# Designing a minibinder against a LURP-one-related protein

The target is a LURP-one-related family protein from Nocardia, possibly a single domain of it.

Target sequence: MRFVMRQRVLSLGQDYWVTDSAGNRVFLVDGKVLTFRRRFQLRGPGGEIYAVAHRRLIALRDTMVVRSGGRHAATVRTKLFSPVRHSFTIALANGERWVARGDLIEKNNTLEGPQGVVAHTSHRWFRIRDSYGVEIYHPDVPLALALVVCIDEMVAAERARE

Starting binder: PVFAFIFKRRRRPGDKSSSFNSPADQPFFELFASLLKRGGGRLTEADAELLARASFDPDAARALLAQ

Computed backbone of the complex, before any changes:
């Protein structure tokens, strides 16, 4: 019994398919789960790798580090001592700082940058239990998607510890 | 704005990698695209429930496509 539970935990992971508005698959999020670390890759149809993200715990803050094109792209960190739960800061390699918040009731996430909203997630357009819609207002769509997935993963991890 | 849909799938025990165009997932995404087309780019609550039941179950998805 105990042996089987350990194997199941080590082998469990989540993949995500991303479609366009017509339902065509355009990206795959290929996730790997090791005992202490979570890593995913955002992939295109030809096996292209648009982004890689991995989880860290740095100074008691849950952290996701995102790389793209072989370079550092962003760091996502949970807010320490925030009165708003499921709040995150995003430090982009270009020096911009974005903020993300999750809404537990509607399972909505919003990413905001200095020029306004970068992305919304919502179950309003799509009511399948393990899926959601995303609106993206930023020109770098693969980066915005990778960050949305990071936030979704970090919110899920916070809920699992509650 | 660019609209996208994100579908989560739990990886099966022993599955070490995912394929972008997995044949096991093809019937589900065909059903999804068919329902979107029928609904003019939107899903009814009933269609979303059908998709939830057929999520990553190719036999259920094929059965619904045959209707």
């Amino acid at each position: 019994m105990r042996f089987v539970m350990r194997q199941r935990v080590l082998s469990l992971g989540q993949d995500y398919w991303v479609t366009d508005s017509a339902g065509n698959r355009v990206f795959l999020v290929d996730g790997k789960v090791l005992t202490f670390r979570r890593r995913f890759q955002l992939r295109g149809p030809g096996g292209e790798i648009y982004a890689v993200a991995h989880r860290r715990l740095i100074a008691l803050r849950d952290t996701m580090v995102v790389r793209s094109g072989g370079r550092h792209a962003a760091t996502v960190r949970t807010k320490l001592f925030s009165p708003v739960r499921h709040s995150f800061t995003i430090a982009l390699a270009n020096g911009e700082r974005w903020v993300a918040r999750g809404d537990l009731i509607e399972k909505n996430n919003t990413l905001e940058g200095p020029q306004g909203v970068v992305a919304h997630t919502s179950h309003r357009w799509f009511r399948i239990r393990d899926s959601y819609g995303v609106e993206i207002y930023h020109p770098d769509v693969p980066l915005a998607l990778a960050l949305v997935v990071c936030i979704d993963e970090m919110v899920a991890a916070e809920r699992a510890r509650e | 704005p660019v609209f996208a849909f994100i579908f989560k799938r739990r990886r099966r025990p022993g599955d070490k990698s995912s394929s972008f165009n997995s044949p096991a997932d093809q019937p589900f995404f065909e059903l999804f695209a068919s329902l979107l087309k029928r609904g003019g780019g939107r899903l009814t609550e009933a269609d979303a429930e059908l998709l939830a039941r057929a999520s990553f179950d190719p036999d259920a998805a094929r059965a619904l496509l045959a209707q």

All structures and binding changes described here are computed predictions, not measurements.

## The second helix, the long loop and the strand

Step 1 changes Ala52 to Leu in the binder's second helix, where alanine grazes the target's Ile128. This leaves the predicted hold on the target looser than that of the current lead, the starting design. Leucine only brushes target Arg127, and binder Lys8 loses a backbone hydrogen bond to target Asp130. The extra bulk may shift the binder without adding useful packing, and alanine stays.

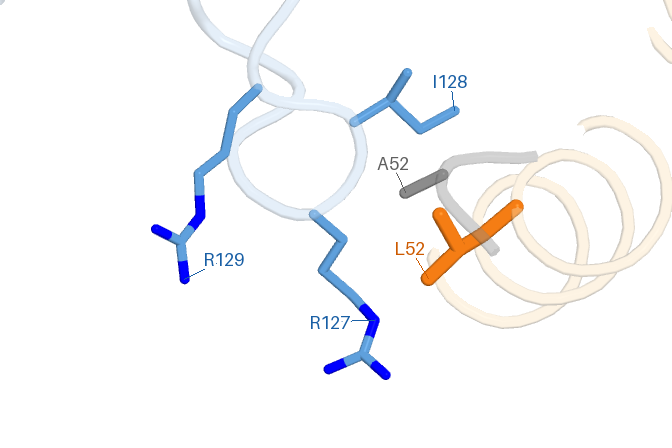
Ala52 to Leu near target Arg127, Ile128 and Arg129, with the old side chain gray, the new one orange and target residues blue. Here and below, any dashes link polar atoms that lie close in one sampled model; a bond that most other predictions lack is treated as absent in the text.

Step 2 changes Arg11 to His in the binder's long loop. Arginine forms salt bridges with target Asp15 and Asp30 and hydrogen bonds to the backbone of Gly13 and Gly31. Predicted engagement is comparable to that of the current lead. Histidine lies against target Gly13 and Asp15 and hydrogen bonds to the latter, which may offset the lost salt bridges. The change is not kept.

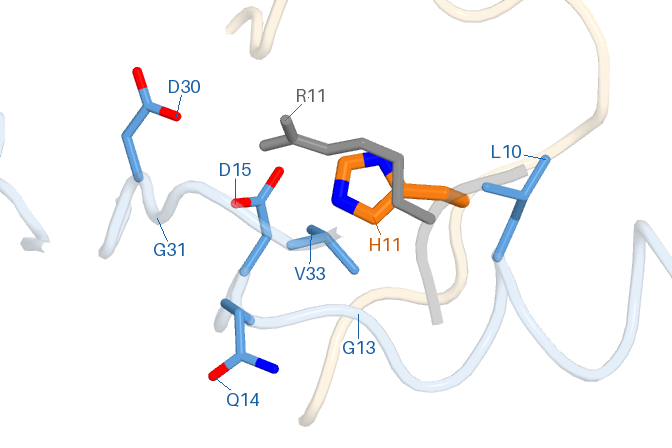
Arg11 to His beside target Gly13, Asp15, Asp30 and Gly31.

Step 3 changes Ile6 to Arg in the binder's strand. Isoleucine rests on target Tyr16, Val18, Tyr132 and Val134, and its backbone pairs with Tyr132. The change is predicted to be unfavorable for binding and is dropped. The variant has no reliable placement on the target, plausibly because a charged group fits poorly among these aromatic and aliphatic side chains.

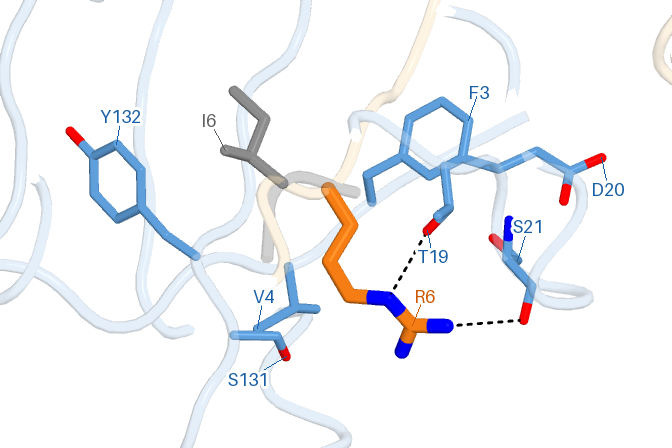
Ile6 to Arg, with target residues including Thr19, Ser131 and Tyr132.

## Helix, loop and strand contacts

Step 4 changes Ala33 to Ile and Ala52 to Met, one in each binder helix. The alanines lightly touch target Ala22 and Ile128, respectively. The variant's predicted engagement fades sharply, and its position becomes uncertain. Crowding is a possible cause, consistent with step 1, but neither change can be blamed alone. Both alanines stay.

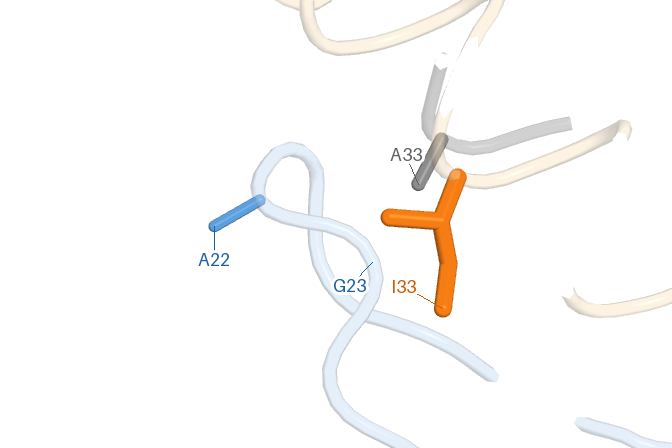
Ala33 to Ile near target Ala22 and Gly23.

Step 5 changes Phe20 to His in the binder's long loop. Phenylalanine covers target Arg25, Val26, Phe27, Leu28, Gly44 and Pro45, and its backbone hydrogen bonds to Arg25. The sequence containing histidine is predicted to bind far more loosely and is discarded. No dependable arrangement emerges, suggesting that a smaller, more polar ring serves this broad patch poorly.

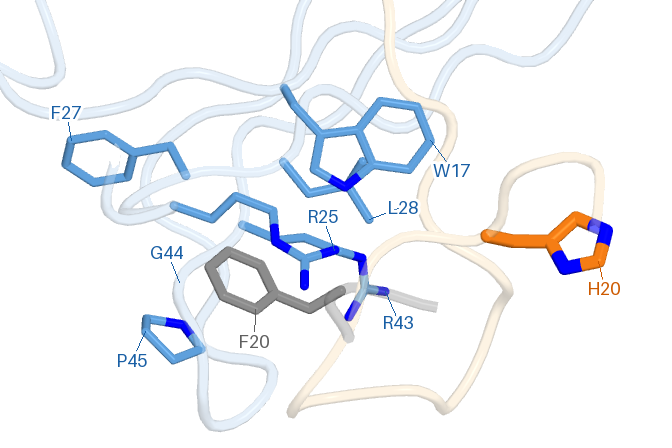
Phe20 to His, laid onto the earlier design's pose, with target Trp17, Arg25, Phe27, Leu28 and Pro45.

Step 6 changes Ala4 to Glu in the binder's strand, where the backbone pairs with target Val134. Carrying glutamate, the design is expected to be a much weaker binder than the current lead, and it is set aside. Its placement is unresolved. A likely reason is the cost of bringing a carboxylate, which needs water or polar partners, into nonpolar surroundings.

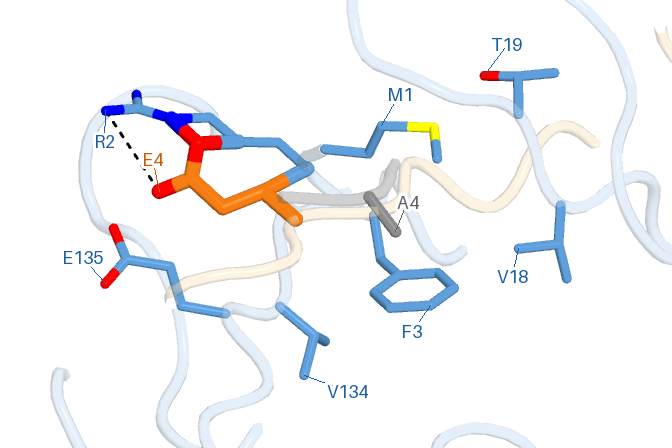
Ala4 to Glu near target Val18, Thr19, Val134 and Glu135.

Step 7 changes the binder's Ser18 to Ala and Leu51 to Ile. The loop serine hydrogen bonds to target Asp15 and touches Leu28, while the helical leucine meets target Ile128. Together they leave the predicted hold about as it was. Alanine sits against Asp15 and Leu28 and isoleucine still meets Ile128, so similar packing may suffice. Neither change is retained.

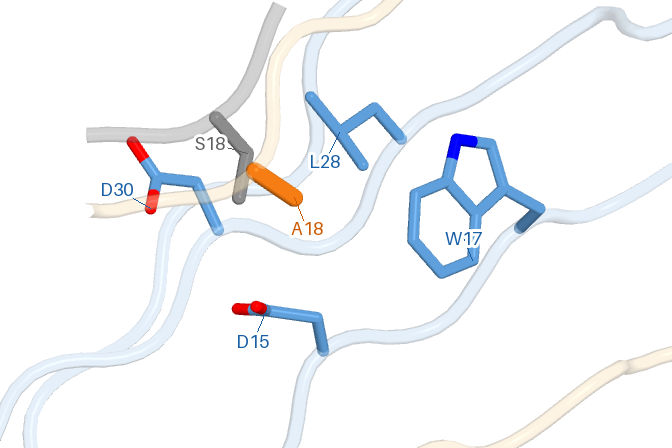
Ser18 to Ala beside target Asp15, Trp17, Leu28 and Asp30.

Step 8 changes the binder's Arg10 to Lys, at a loop position that skims target Gly13 and Gln14. The computed effect on engagement is negligible. Lysine keeps the charge and a faint contact with Gly13, as suits a conservative swap at the interface's edge. The current lead stands.

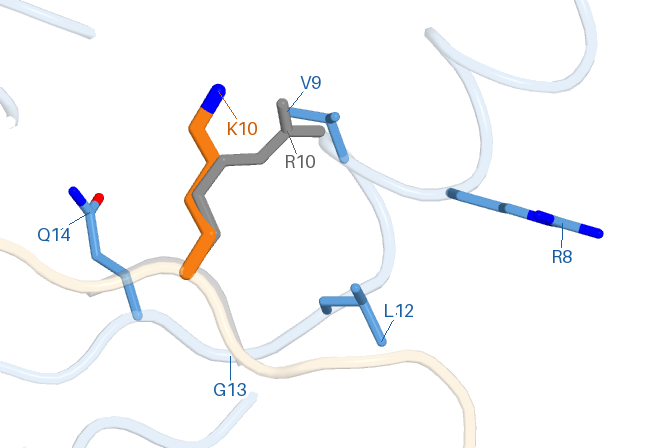
Arg10 to Lys near target Leu12, Gly13 and Gln14.

Step 9 changes the binder's Phe7 to His and Arg12 to Thr. Phe7 pairs through its backbone with target Trp17 and lies against Thr19, Phe126 and Ser131; Arg12 has no lasting target contact. The pair is predicted to be neutral for binding and is not adopted. Histidine preserves the strand pairing, touches Trp17 and hydrogen bonds to Thr19, perhaps making up for lost packing. Threonine also stays clear of the target.

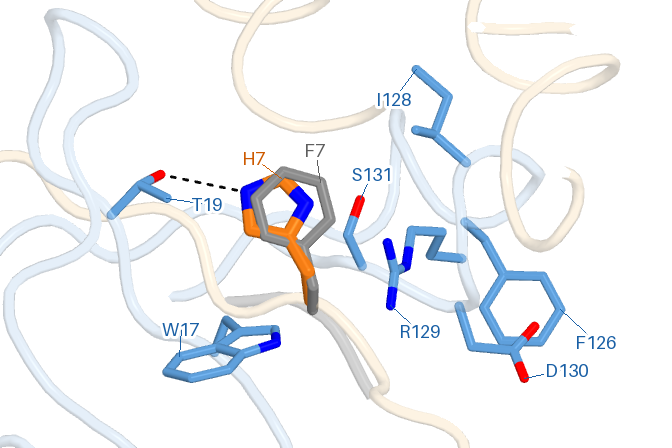
Phe7 to His among target Trp17, Thr19, Phe126 and Ser131.

## The first helix and its flanking loops

Step 10 changes the binder's Gln26 to Tyr and Leu43 to Arg. Glutamine hydrogen bonds to target Arg25, and leucine leans on target Phe126. Predicted engagement falls steeply, with no settled position for the variant. Disturbing either the polar contact or the nonpolar one could be responsible, and both changes are dropped.

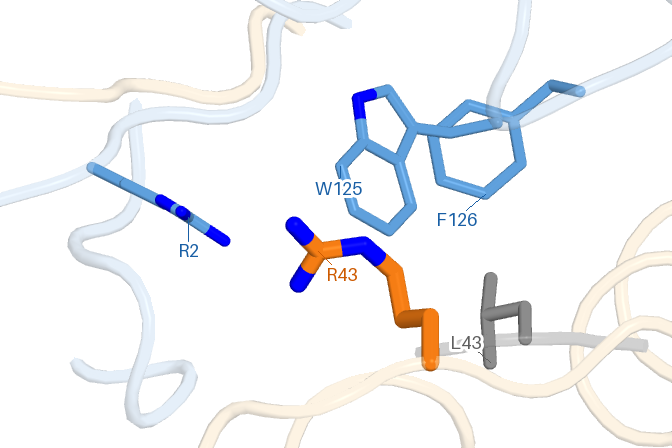
Leu43 to Arg near target Arg2, Trp125 and Phe126.

Step 11 changes the binder's Ser19 to Asp, at a loop position in marginal contact with target Trp17 and Leu28. The new sequence is predicted to bind about as tightly as the current lead. Aspartate just grazes Trp17, so its charge probably remains in solvent. Serine is retained.

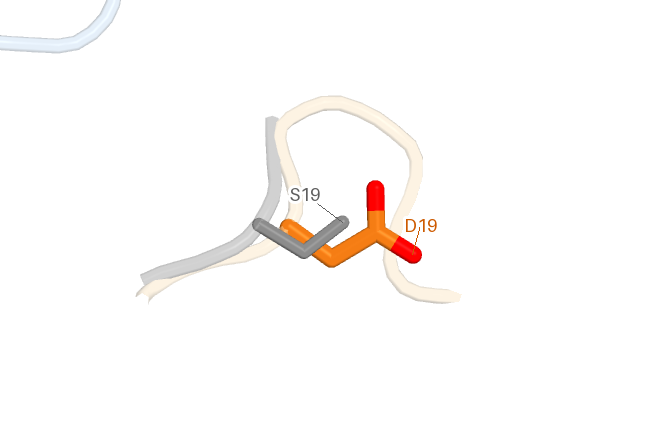
Ser19 to Asp, with no target residue close enough to be drawn.

Step 12 changes Phe28 to Ile in the binder's first helix, where the ring rests on target Ile128. With isoleucine, the design is expected to be a far weaker binder, and the change is rejected. The complex is no longer predicted with confidence. One lost contact hardly explains so large an effect; the ring may also support the binder's own fold.

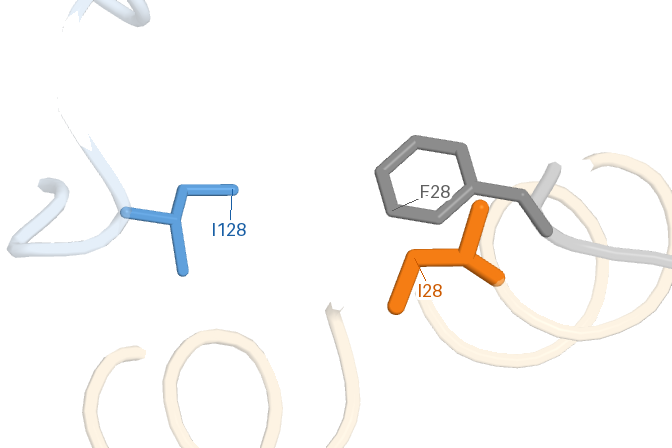
Phe28 to Ile beside target Ile128.

Step 13 changes the binder's Arg11 to Leu and Lys16 to Met. Arg11 makes its salt bridges to target Asp15 and Asp30, while Lys16 has no persistent partner on the target. The predicted hold is much looser, and the binder's placement is uncertain. Unlike histidine in step 2, leucine has no side-chain hydrogen bond to offer this acidic patch, though the methionine may also contribute. Neither is kept.

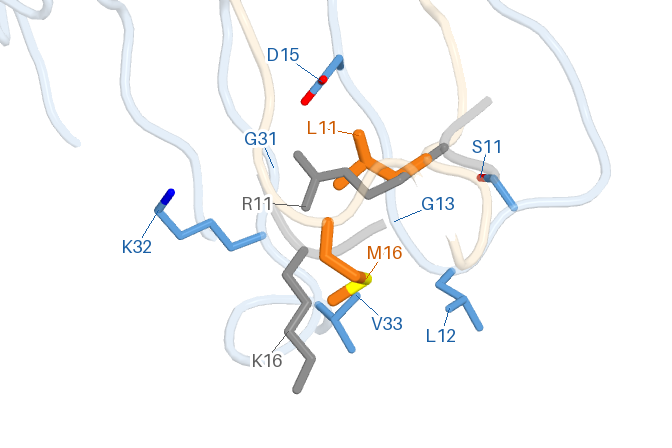
Arg11 to Leu and Lys16 to Met, with target Gly13, Asp15, Gly31 and Lys32.

Step 14 changes Phe29 to Glu in the binder's first helix. The ring lies across target Trp17, Thr19 and Arg25. Predicted engagement is reduced relative to the current lead. Glutamate gains a hydrogen bond to Trp17 and a salt bridge to Arg25, but the Thr19 contact goes, as does the salt bridge from binder Lys8 to target Asp152. The new polar bonds apparently cannot replace aromatic packing, so phenylalanine stays.

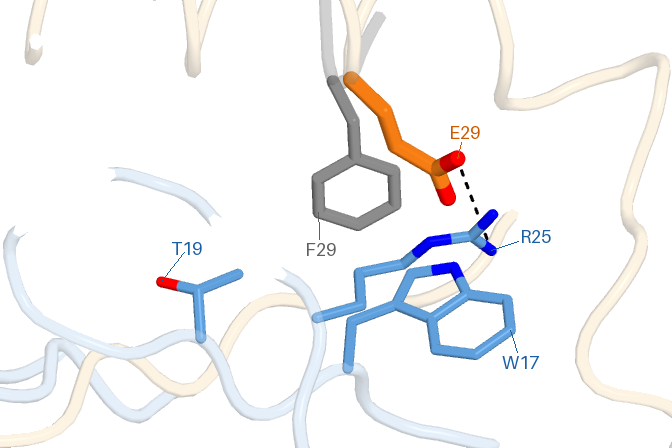
Phe29 to Glu beside target Trp17, Thr19 and Arg25.

## The loop's aromatic contact and the strand

Step 15 changes the binder's Phe20 to Trp, on the target patch formed by Arg25 through Leu28, Gly44 and Pro45. The change is predicted to be strongly favorable for binding, and the variant becomes the current lead. Tryptophan keeps these contacts except Leu28 and reaches target Trp17, which also gains a hydrogen bond from binder Asp25. Taken with step 5, this suggests that the patch rewards a large, mostly nonpolar ring.

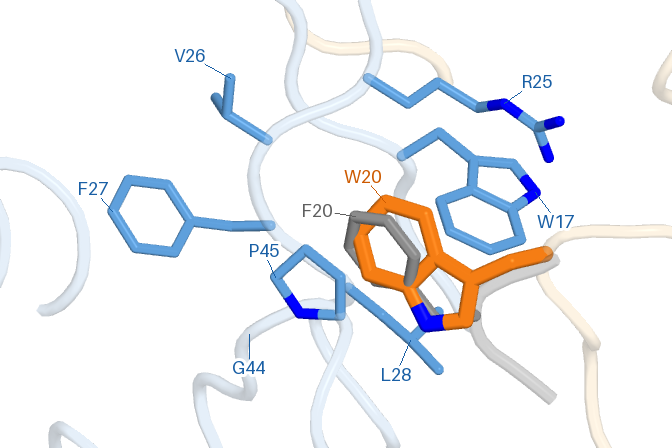
Phe20 to Trp with target Trp17, Arg25, Val26, Phe27, Gly44 and Pro45.

Step 16 changes Ala4 to Leu and Arg9 to Lys in the binder's strand. Ala4 pairs with the backbone of target Val134; Arg9 pairs with target Asp15 and forms a salt bridge to it. Predicted engagement intensifies, and both changes join Trp20 in the current lead.

Both backbone pairings survive. Leucine reaches target Val18 and Leu145, a nonpolar setting that would also explain the result with glutamate in step 6. Lysine gives up the salt bridge but lies against target Asp15, Tyr16, Trp17 and Leu28, with a backbone hydrogen bond to Gln14. Binder Ser18 gains hydrogen bonds to target Asp30 and Arg43, while Trp20 loses its bond to target Arg25. The credit cannot be divided between the two changes.

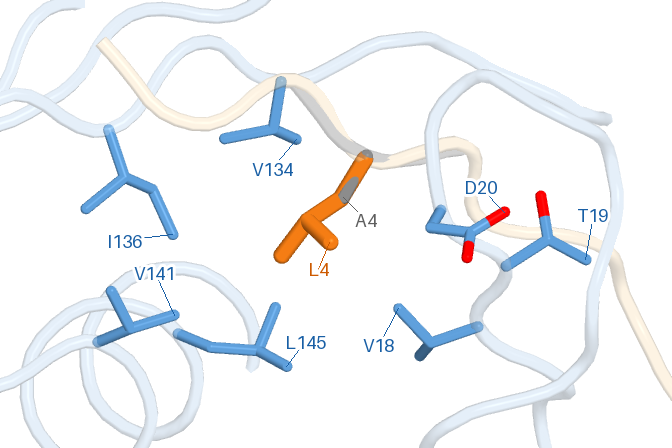
Ala4 to Leu among target Val18, Val134, Ile136, Val141 and Leu145.

Step 17 changes the binder's Phe3 to Lys and Gln26 to Phe. Phe3 rests on target Glu135 and pairs with the backbone of Ser21, while Gln26 hydrogen bonds to target Arg25. This sequence is predicted to bind far more loosely than the current lead and is discarded. Lysine makes only glancing contacts, with no salt bridge to Glu135, and phenylalanine merely brushes Arg25. Either loss could matter.

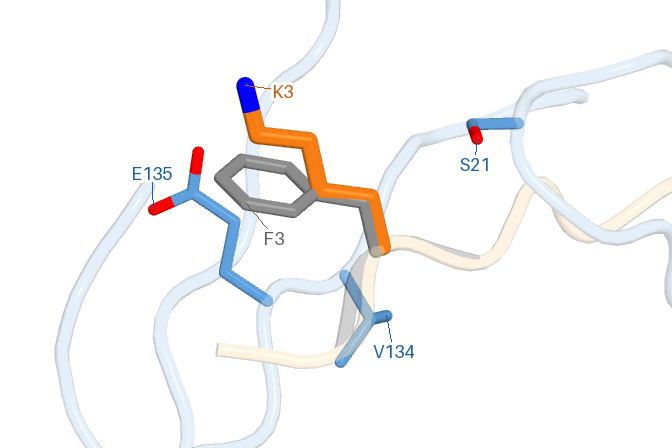
Phe3 to Lys near target Ser21, Val134 and Glu135.

## What this target wants

The best design comes from step 16 and carries Phe20 to Trp, Ala4 to Leu and Arg9 to Lys. It is predicted to bind far better than the start, with a confidently modelled interface.

Final binder: PVFLFIFKKRRRPGDKSSSWNSPADQPFFELFASLLKRGGGRLTEADAELLARASFDPDAARALLAQ

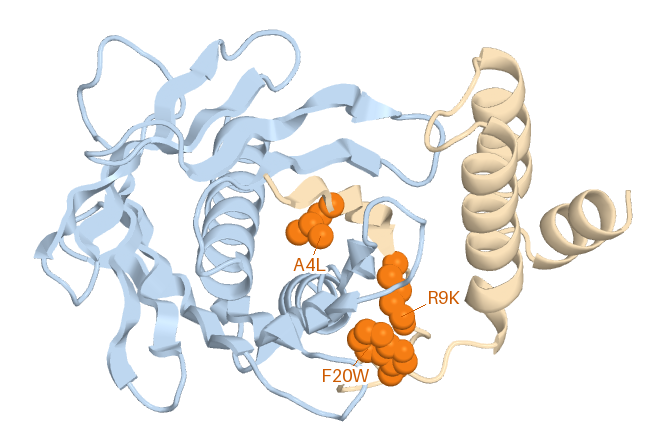
The final complex, with the target pale blue, the binder pale orange and the side chains that differ from the start as orange spheres.

The predictions favor a binder strand, residues 2 to 9, whose backbone pairs with the target on both sides, around Asp15 to Ser21 and Arg129 to Ile136. Binder positions 4 and 6 suit nonpolar side chains such as leucine and isoleucine, facing target Val18 and its neighbors. Lysine at 9 is favored alongside Leu4, while 7 appears to accept phenylalanine or histidine.

Beyond the strand, the predictions favor tryptophan at binder position 20, phenylalanine at 28 and 29, and a hydrogen-bonding side chain at 11 facing target Asp15. Peripheral positions 10, 12 and 19 tolerate the polar swaps tried.

The predictions disfavor charges at binder positions 4, 6 and 29, histidine at 20, isoleucine at 28 and added bulk at 52. Keeping Phe3, Gln26, Ala33 and Leu43 is also prudent, although the evidence for these comes only from paired changes.